# Designing a minibinder against MobC

The site on MobC, a plasmid mobilization relaxosome protein from Methylococcaceae, poses a problem of mixed chemistry. Its largely helical surface interleaves leucines, alanines and phenylalanines with lysines and polar amides, and a binder has to accommodate both kinds. All structures and binding effects described here were predicted by computer, and none was measured at the bench.

Target sequence: MTQPLSKRLNFRIDETTYDAFEAKVSAANLTRSEFFRDIILNNRTQVVARKITTDHTKQALFFLNKTSNNINQLAKAANTAQQAGKITDKLYISVLESLDKQNQLLQAFLDHVN

Starting binder, 87 residues: SKEFEEMQKRYDKAYSELVKRLKKLGFSEEEIKTAAALVELVMFKKGIKAAEDFADYVIKVAEAGEYKDFEDLVGKLLEEFVKVVNA

Structure prediction before any mutation:
Amino acid sequence: MTQPLSKRLNFRIDETTYDAFEAKVSAANLTRSEFFRDIILNNRTQVVARKITTDHTKQALFFLNKTSNNINQLAKAANTAQQAGKITDKLYISVLESLDKQNQLLQAFLDHVN
Amino acid sequence: SKEFEEMQKRYDKAYSELVKRLKKLGFSEEEIKTAAALVELVMFKKGIKAAEDFADYVIKVAEAGEYKDFEDLVGKLLEEFVKVVNA
């Protein structure tokens, strides 16, 4: 199906990219428009999208390497306080649940970004 | 972003002040690490404002000296920690 050529692209490229484009067009025995259409519609090579780092991702990365040792430190401190009779069993369990939930979130984050 | 950099500067300031004040009171490196770990977890769970407020709370309780030993202090800090993170 032949569609009319109705759109123009205007942009500047560096000399190296231009020379490569012209060489490929010439080697293919196509017009510039035909070559461009072919690479856009039929080319199997994918352009890799740039990653966009969100503030949430930056915040998580900021704390990633610091938090696992802190979780262990706090679990030990909570256990010591519980054994010394300084906190209730209920508070101790609440602290452990909070630390376990934090550790699960860290592991899920690590699995997702890896 | 500027917001993330400002947050990190605020956190570093609060953390440094906590360490400085606890060292002045004679806490050991291990004890300071425990207190700092709580502040850091509050930061992760509730953000910079809560972390600053919690660090100030730690300093106030430690300076008041109304505890028998470090384990007693830890108990007080853990009570507040659970309140803050569940709020």
């Amino acid at each position: 199906m032949t569609q009319p050529l109705s759109k123009r692209l205007n942009f500047r490229i560096d000399e190296t990219t231009y020379d490569a484009f012209e060489a490929k067009v010439s080697a293919a025995n196509l017009t510039r428009s035909e070559f461009f259409r072919d690479i856009i519609l039929n080319n199997r090579t994918q352009v890799v999208a740039r990653k966009i780092t969100t503030d949430h991702t930056k915040q998580a990365l900021f704390f990633l390497n610091k938090t696992s040792n802190n979780i262990n430190q706090l679990a030990k401190a909570a256990n010591t306080a519980q054994q010394a009779g300084k906190i209730t069993d209920k508070l101790y369990i609440s602290v452990l649940e909070s630390l376990d939930k934090q550790n699960q979130l860290l592991q899920a984050f690590l699995d997702h970004v890896n | 972003s500027k917001e993330f950099e400002e947050m990190q500067k605020r956190y570093d300031k609060a953390y440094s002040e906590l360490v400085k004040r606890l060292k002045k009171l004679g806490f050991s490196e291990e004890e300071i690490k425990t207190a700092a770990a709580l502040v850091e977890l509050v930061m992760f769970k509730k953000g910079i404002k809560a972390a600053e407020d919690f660090a100030d709370y730690v300093i106030k309780v430690a300076e008041a000296g109304e505890y028998k030993d470090f384990e007693d202090l830890v108990g007080k800090l853990l009570e507040e920690f659970v309140k803050v993170v569940n709020a």

Each candidate was built on the template, meaning the best design up to that point, and compared with it. Residues belong to the binder unless marked as the target's.

## 1. K68→E/V85→I

K68, in a loop, grazed target K86, and V85, on helix 4, grazed target S98. Predicted affinity was higher, and this candidate became the template.

E68 formed a salt bridge with target K86, while I85 lightly touched target S98 and Q102. Replacing a like charge with an opposite one probably helped, although the substitutions were not tested separately.

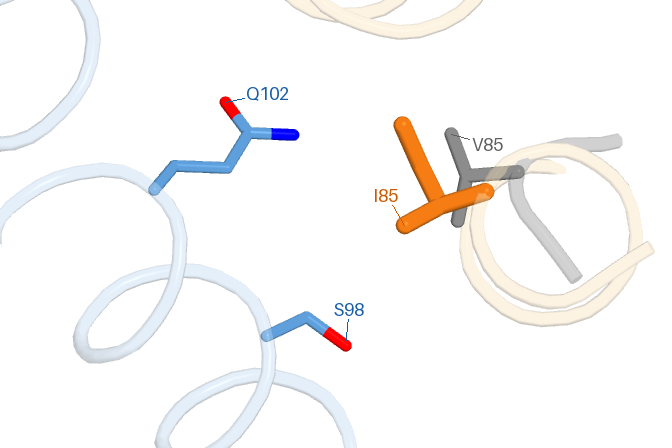
V85→I is shown beside target S98 and Q102, with the old side chain in gray, the new one in orange and target residues in blue. Dashes in these pictures mark polar contacts in a single prediction; the text goes by what most predictions agree on, which may be fewer bonds.

## 2. E68→R/V82→E

E68 held the salt bridge to target K86, and V82 packed against target L91, S94 and V95. The pair gave lower predicted affinity.

R68 had no stable contact. E82 kept the packing and added hydrogen bonds to target S94 and S98, which apparently did not offset the lost bridge, the cost of a carboxylate among nonpolar groups, or both.

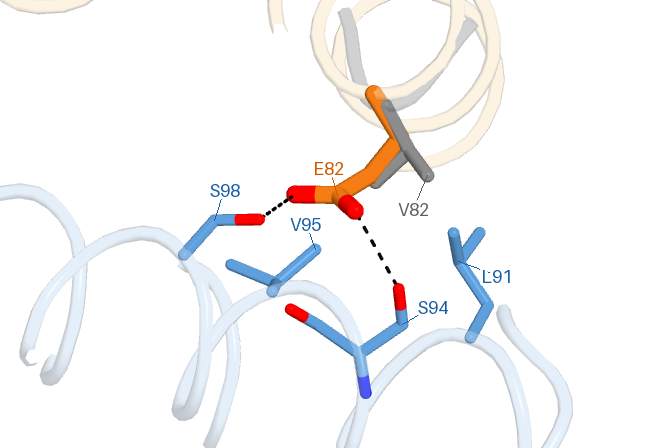
V82→E is shown with target L91, S94, V95 and S98.

## 3. F4→W/E30→Q/A37→P

F4 lay against target Q59, E30 hydrogen-bonded to target Q73, and A37 packed against target N70, Q73 and L74. Predicted affinity was much lower.

W4 gained a hydrogen bond to target Q59, but Q30, T34 and P37 all lost contact with target Q73. Proline lacks the backbone NH that a helix needs, so distortion of helix 2 was a plausible but unproven cause.

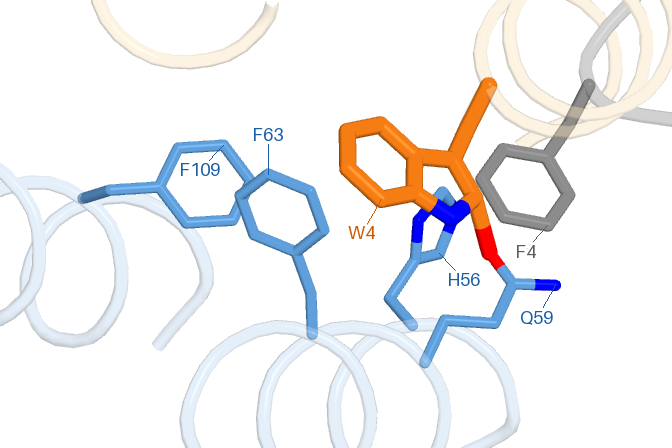
F4→W is shown with target H56, Q59, F63 and F109.

## 4. V74→E/V82→N

On helix 4, V74 rested on target A77, and V82 on target L91, S94 and V95. This candidate had far lower predicted affinity.

No reliable binding geometry emerged. Both substitutions put polar groups on a nonpolar face, where shedding water was probably costly.

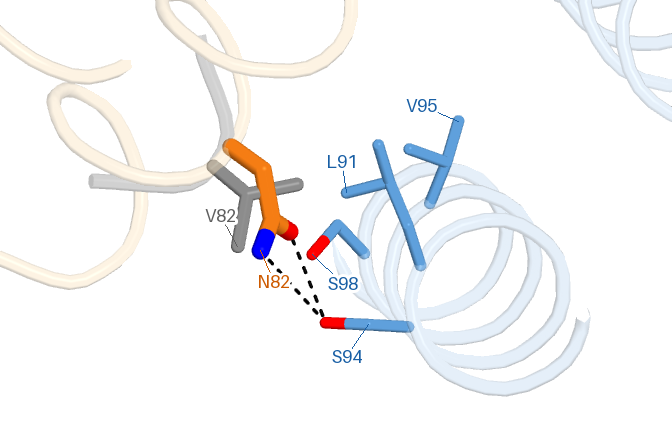
V82→N is shown with target L91, S94, V95 and S98.

## 5. K33→F/E71→R/D72→E

K33 brushed target Q73, E71 packed against target T80, A81, A84 and K86, and D72 just reached target K86. Together the substitutions lowered predicted affinity.

F33 found no lasting partner, R71 lost target A81, and E72 stayed marginal. The hydrogen bond from E30 and the packing of V74 also disappeared. Arginine beside target K86 may have been repelled, though its share of the loss was unknown.

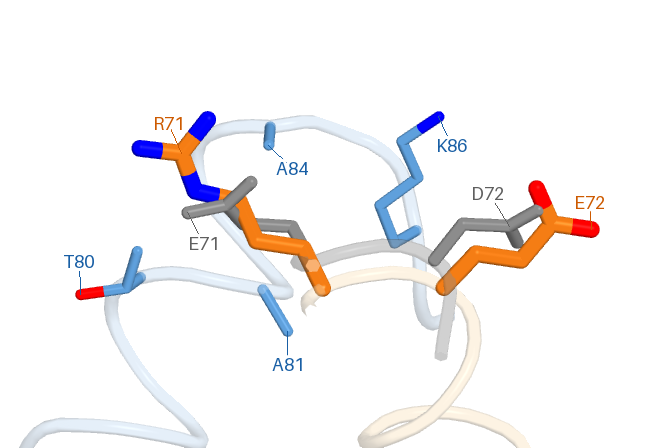
E71→R and D72→E are shown with target T80, A81, A84 and K86.

## 6. E30→S/F44→I/L78→E

E30 hydrogen-bonded to target Q73, F44 lay against target T67, and L78 packed against target A78 and V95. Predicted affinity fell sharply.

The binder's placement was too uncertain to read contacts. Burying a charge at position 78 seemed a likely problem, but the two shortened side chains could also have contributed.

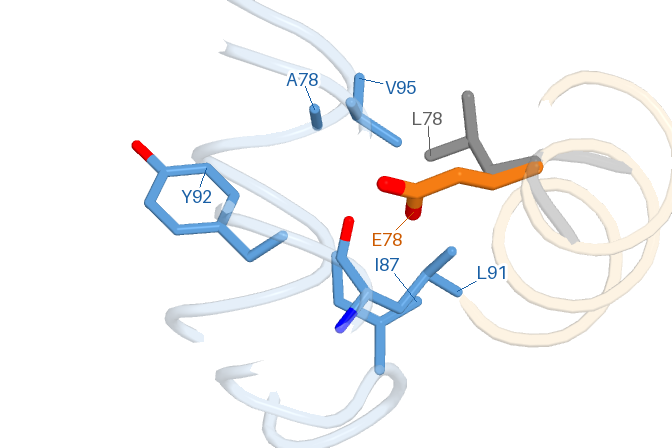
L78→E is shown with target A78, I87, L91, Y92 and V95, the variant laid onto the earlier design's pose.

## 7. V74→L/V82→A

V74 touched target A77, while V82 sat against target L91, S94 and V95. The result was much lower predicted affinity.

The complex could not be modelled with confidence, although both residues remained nonpolar. Size therefore seemed to matter too: leucine may have crowded its site, or alanine may have left a gap.

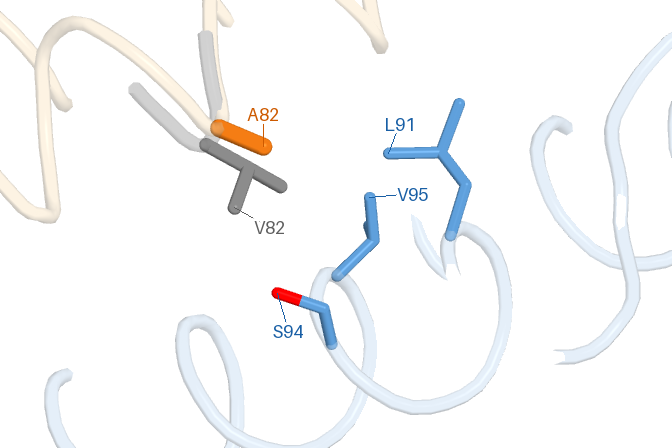
V82→A is shown with target L91, S94 and V95.

## 8. A37→Q/L78→W

A37 fitted against target N70, Q73 and L74, and L78 against target A78 and V95. Predicted affinity came out far lower.

No dependable pose was found. Both replacements were larger, and either could have held the helices apart.

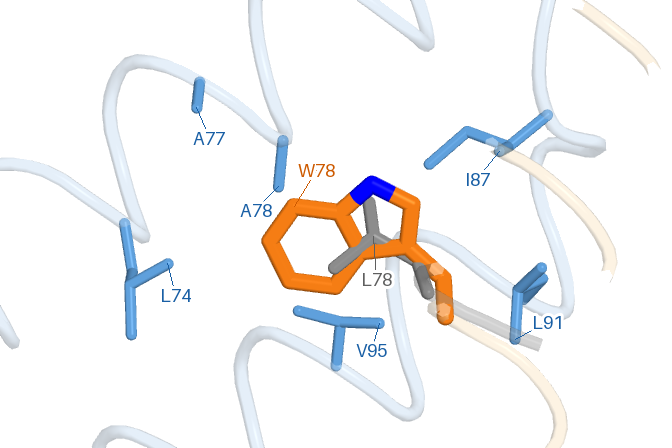
L78→W is shown with target L74, A77, A78, I87, L91 and V95.

## 9. F44→L/L78→E

F44 contacted target T67, and L78 contacted target A78 and V95. The combination left predicted affinity much lower.

The binding geometry was again uncertain. Glutamate at position 78, shared with candidate 6, was the common suspect, but both candidates also lost the ring of F44.

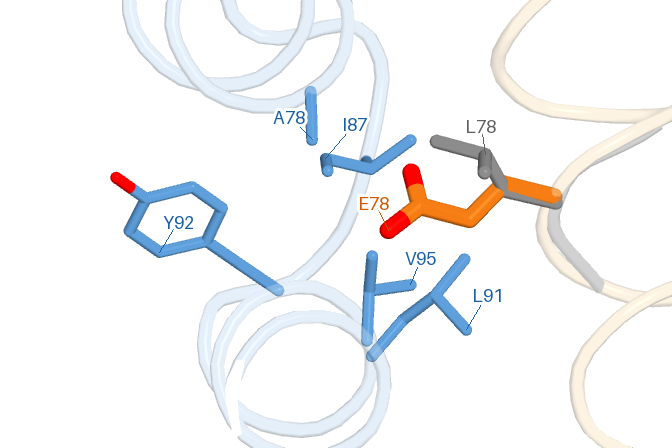
L78→E is shown with target A78, I87, L91, Y92 and V95, the variant superimposed on the earlier design's pose.

## 10. L38→I

L38, on helix 2, packed against target L74. With this substitution alone, predicted affinity was lower.

I38 still touched target L74, but L41 lost target N70 and V82 lost target V95, while S1, F4 and F81 gained contacts. Branching nearer the backbone may have shifted the packing, though these mixed changes did not clearly explain the decline.

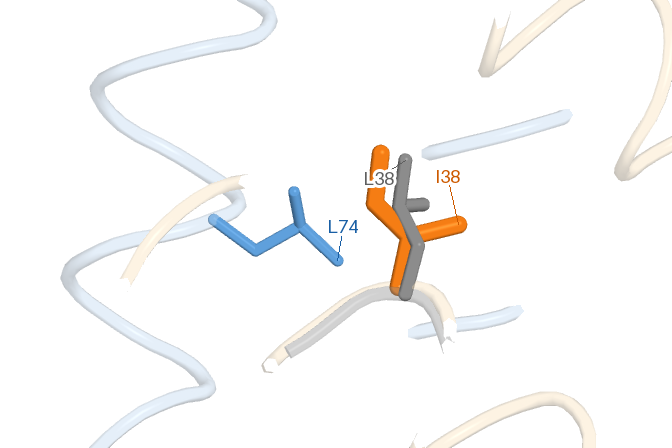
L38→I is shown with target L74.

## 11. L78→K

L78 sat against the nonpolar side chains of target A78 and V95. Predicted affinity was far lower with lysine there.

This single substitution was enough to leave the binder without a credible placement. Read with the glutamate and tryptophan candidates, it suggested a snug hydrophobic site that excluded charge and perhaps extra bulk.

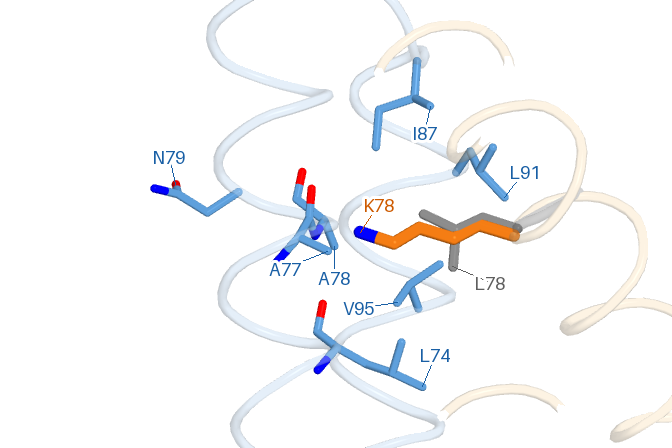
L78→K is shown with target L74, A77, A78, N79, I87, L91 and V95, the variant laid onto the earlier design's pose.

## 12. D72→T

D72 made only glancing contact with target K86. Predicted affinity was essentially unchanged, and the template was kept.

T72 touched the lysine just as lightly, suggesting that a charge at this position added little.

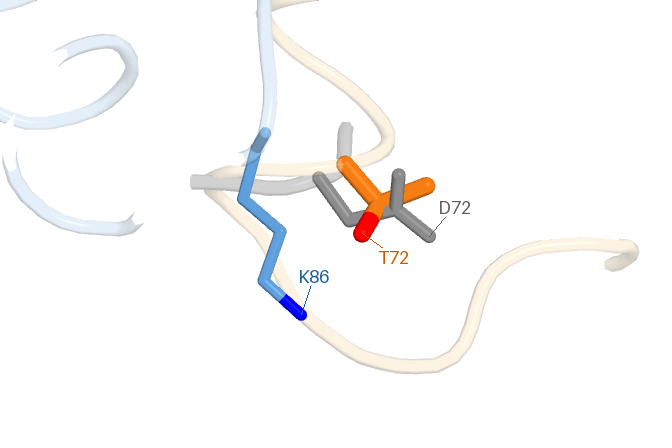
D72→T is shown with target K86.

## 13. F4→V

F4, near the start of helix 1, packed against target Q59. The substitution left predicted affinity about level, and it was not carried forward.

V4 made no persistent contact, so the ring appeared dispensable in this template.

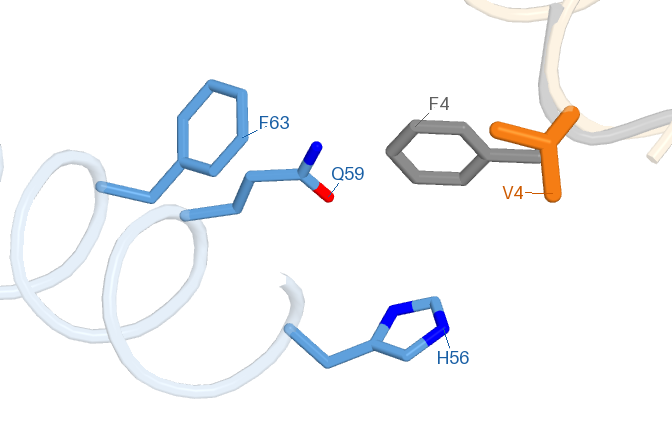
F4→V is shown with target H56, Q59 and F63.

## 14. K45→S/I59→L/G75→A

K45 grazed target Q102 and L105, I59 had no stable target contact, and G75 skimmed target K86, I87 and L91. This candidate had higher predicted affinity and became the template.

A75 packed against target K86, S45 only brushed target Q102, and L59 stayed out of contact. Alanine adds a methyl group and favors a helix more than glycine does, which may have helped, but its effect was not isolated.

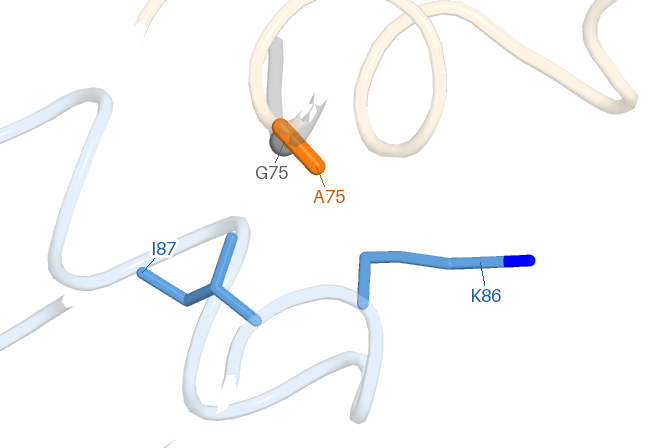
G75→A is shown with target K86 and I87.

## 15. E40→D/M43→G/E71→D

E40 formed a salt bridge with target K66 and a hydrogen bond with target N70. M43 grazed target F63, and E71 packed against target T80, A81, A84 and K86. Predicted affinity hardly moved, so the template stayed.

D40 kept the hydrogen bond but lost the bridge, G43 remained marginal, and D71 retained only target A81 and A84. New contacts from I48 to target Q59 and F63 may have compensated.

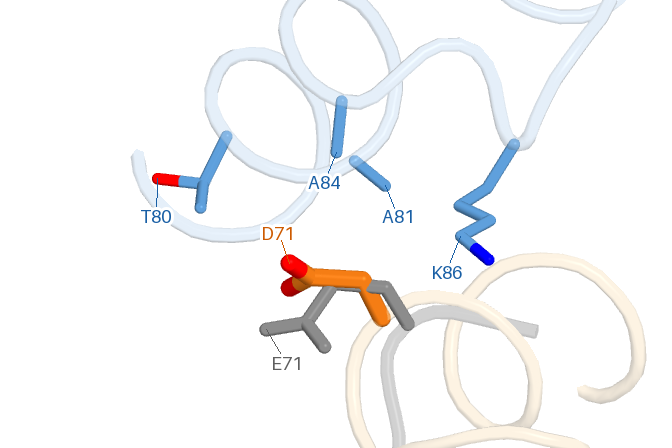
E71→D is shown with target T80, A81, A84 and K86.

## 16. D69→F/E71→K/E79→K

D69 formed a salt bridge with target K86, E71 lay against target T80, A81, A84 and K86, and E79 packed against target L91. Much lower predicted affinity followed.

F69 lost contact, K71 only grazed target K86, and K79 still touched target L91. The E68 bridge also broke, though D72 formed one. Removing three acids and adding two lysines probably spoiled the charge match around target K86.

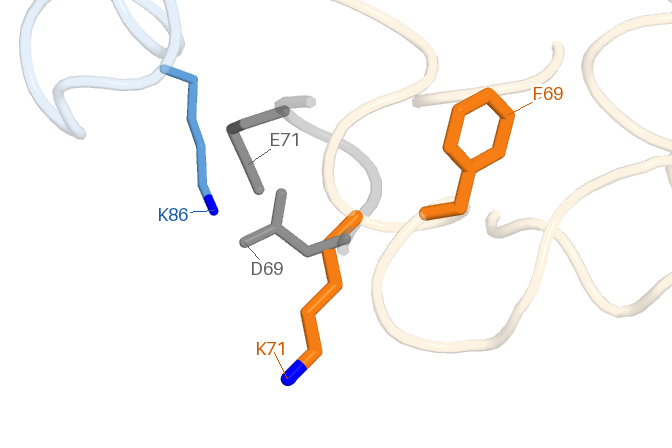
E71→K and D69→F are shown with target K86, the old binder laid onto the new pose.

## 17. M7→F

M7, on helix 1, had no steady contact with the target. Predicted affinity was higher with phenylalanine, and the substitution was kept.

F7 packed against target Q59 and F62. Y11 also gained a hydrogen bond to target K66, and L41 a backbone hydrogen bond to target Q102. The rigid ring likely covered unused surface and helped seat helix 1.

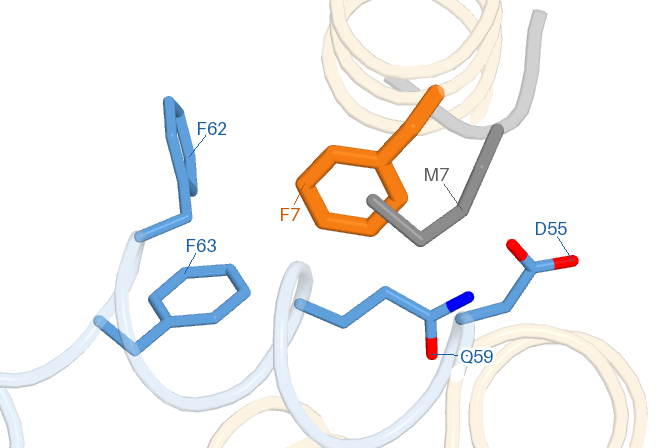
M7→F is shown with target D55, Q59, F62 and F63.

## The final design

Candidate 17 was the best overall, carrying M7→F/K45→S/I59→L/K68→E/G75→A/V85→I. Its predicted affinity was far higher than that of the starting binder, and its interface was modelled with confidence.

Final sequence: SKEFEEFQKRYDKAYSELVKRLKKLGFSEEEIKTAAALVELVMFSKGIKAAEDFADYVLKVAEAGEYEDFEDLVAKLLEEFVKVINA

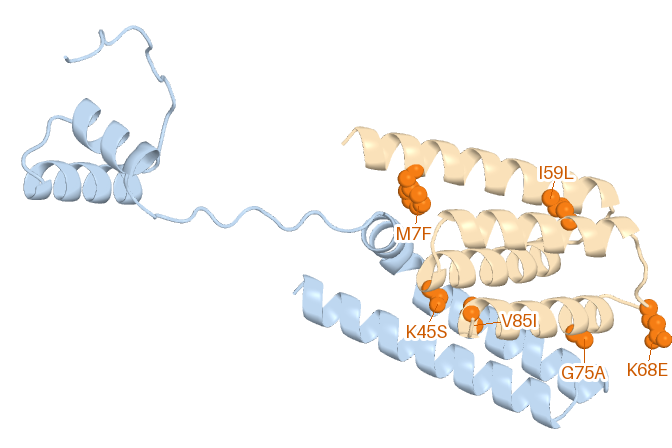
The final complex is shown with the target in pale blue, the binder in pale orange and side chains that differ from the start as orange spheres.

## What the target wants from a binder

The predictions favored a closely fitted nonpolar core. The firmest evidence was for L78, against target L74, A78 and V95, and for L38, where even isoleucine lowered predicted affinity. Valines at 74 and 82 and a small A37 also appeared preferred, though these were changed only in combinations. So was F44, which in the final model packed against target A60, T67, L105, L106 and F109. L41, never varied, also packed broadly.

At the edges, the predictions favored an aromatic ring at position 7 against target Q59 and F62, and acidic residues at 68, 69 and 71 near target K86, with alanine at 75 alongside. E30 and T34 supplied hydrogen bonds to target Q73, and E40 paired with target K66 and N70. Positions 4 and 72 tolerated smaller or neutral side chains.

The modelled results argued against charge or changes of size in the core, proline within helix 2, and positive residues facing target K86.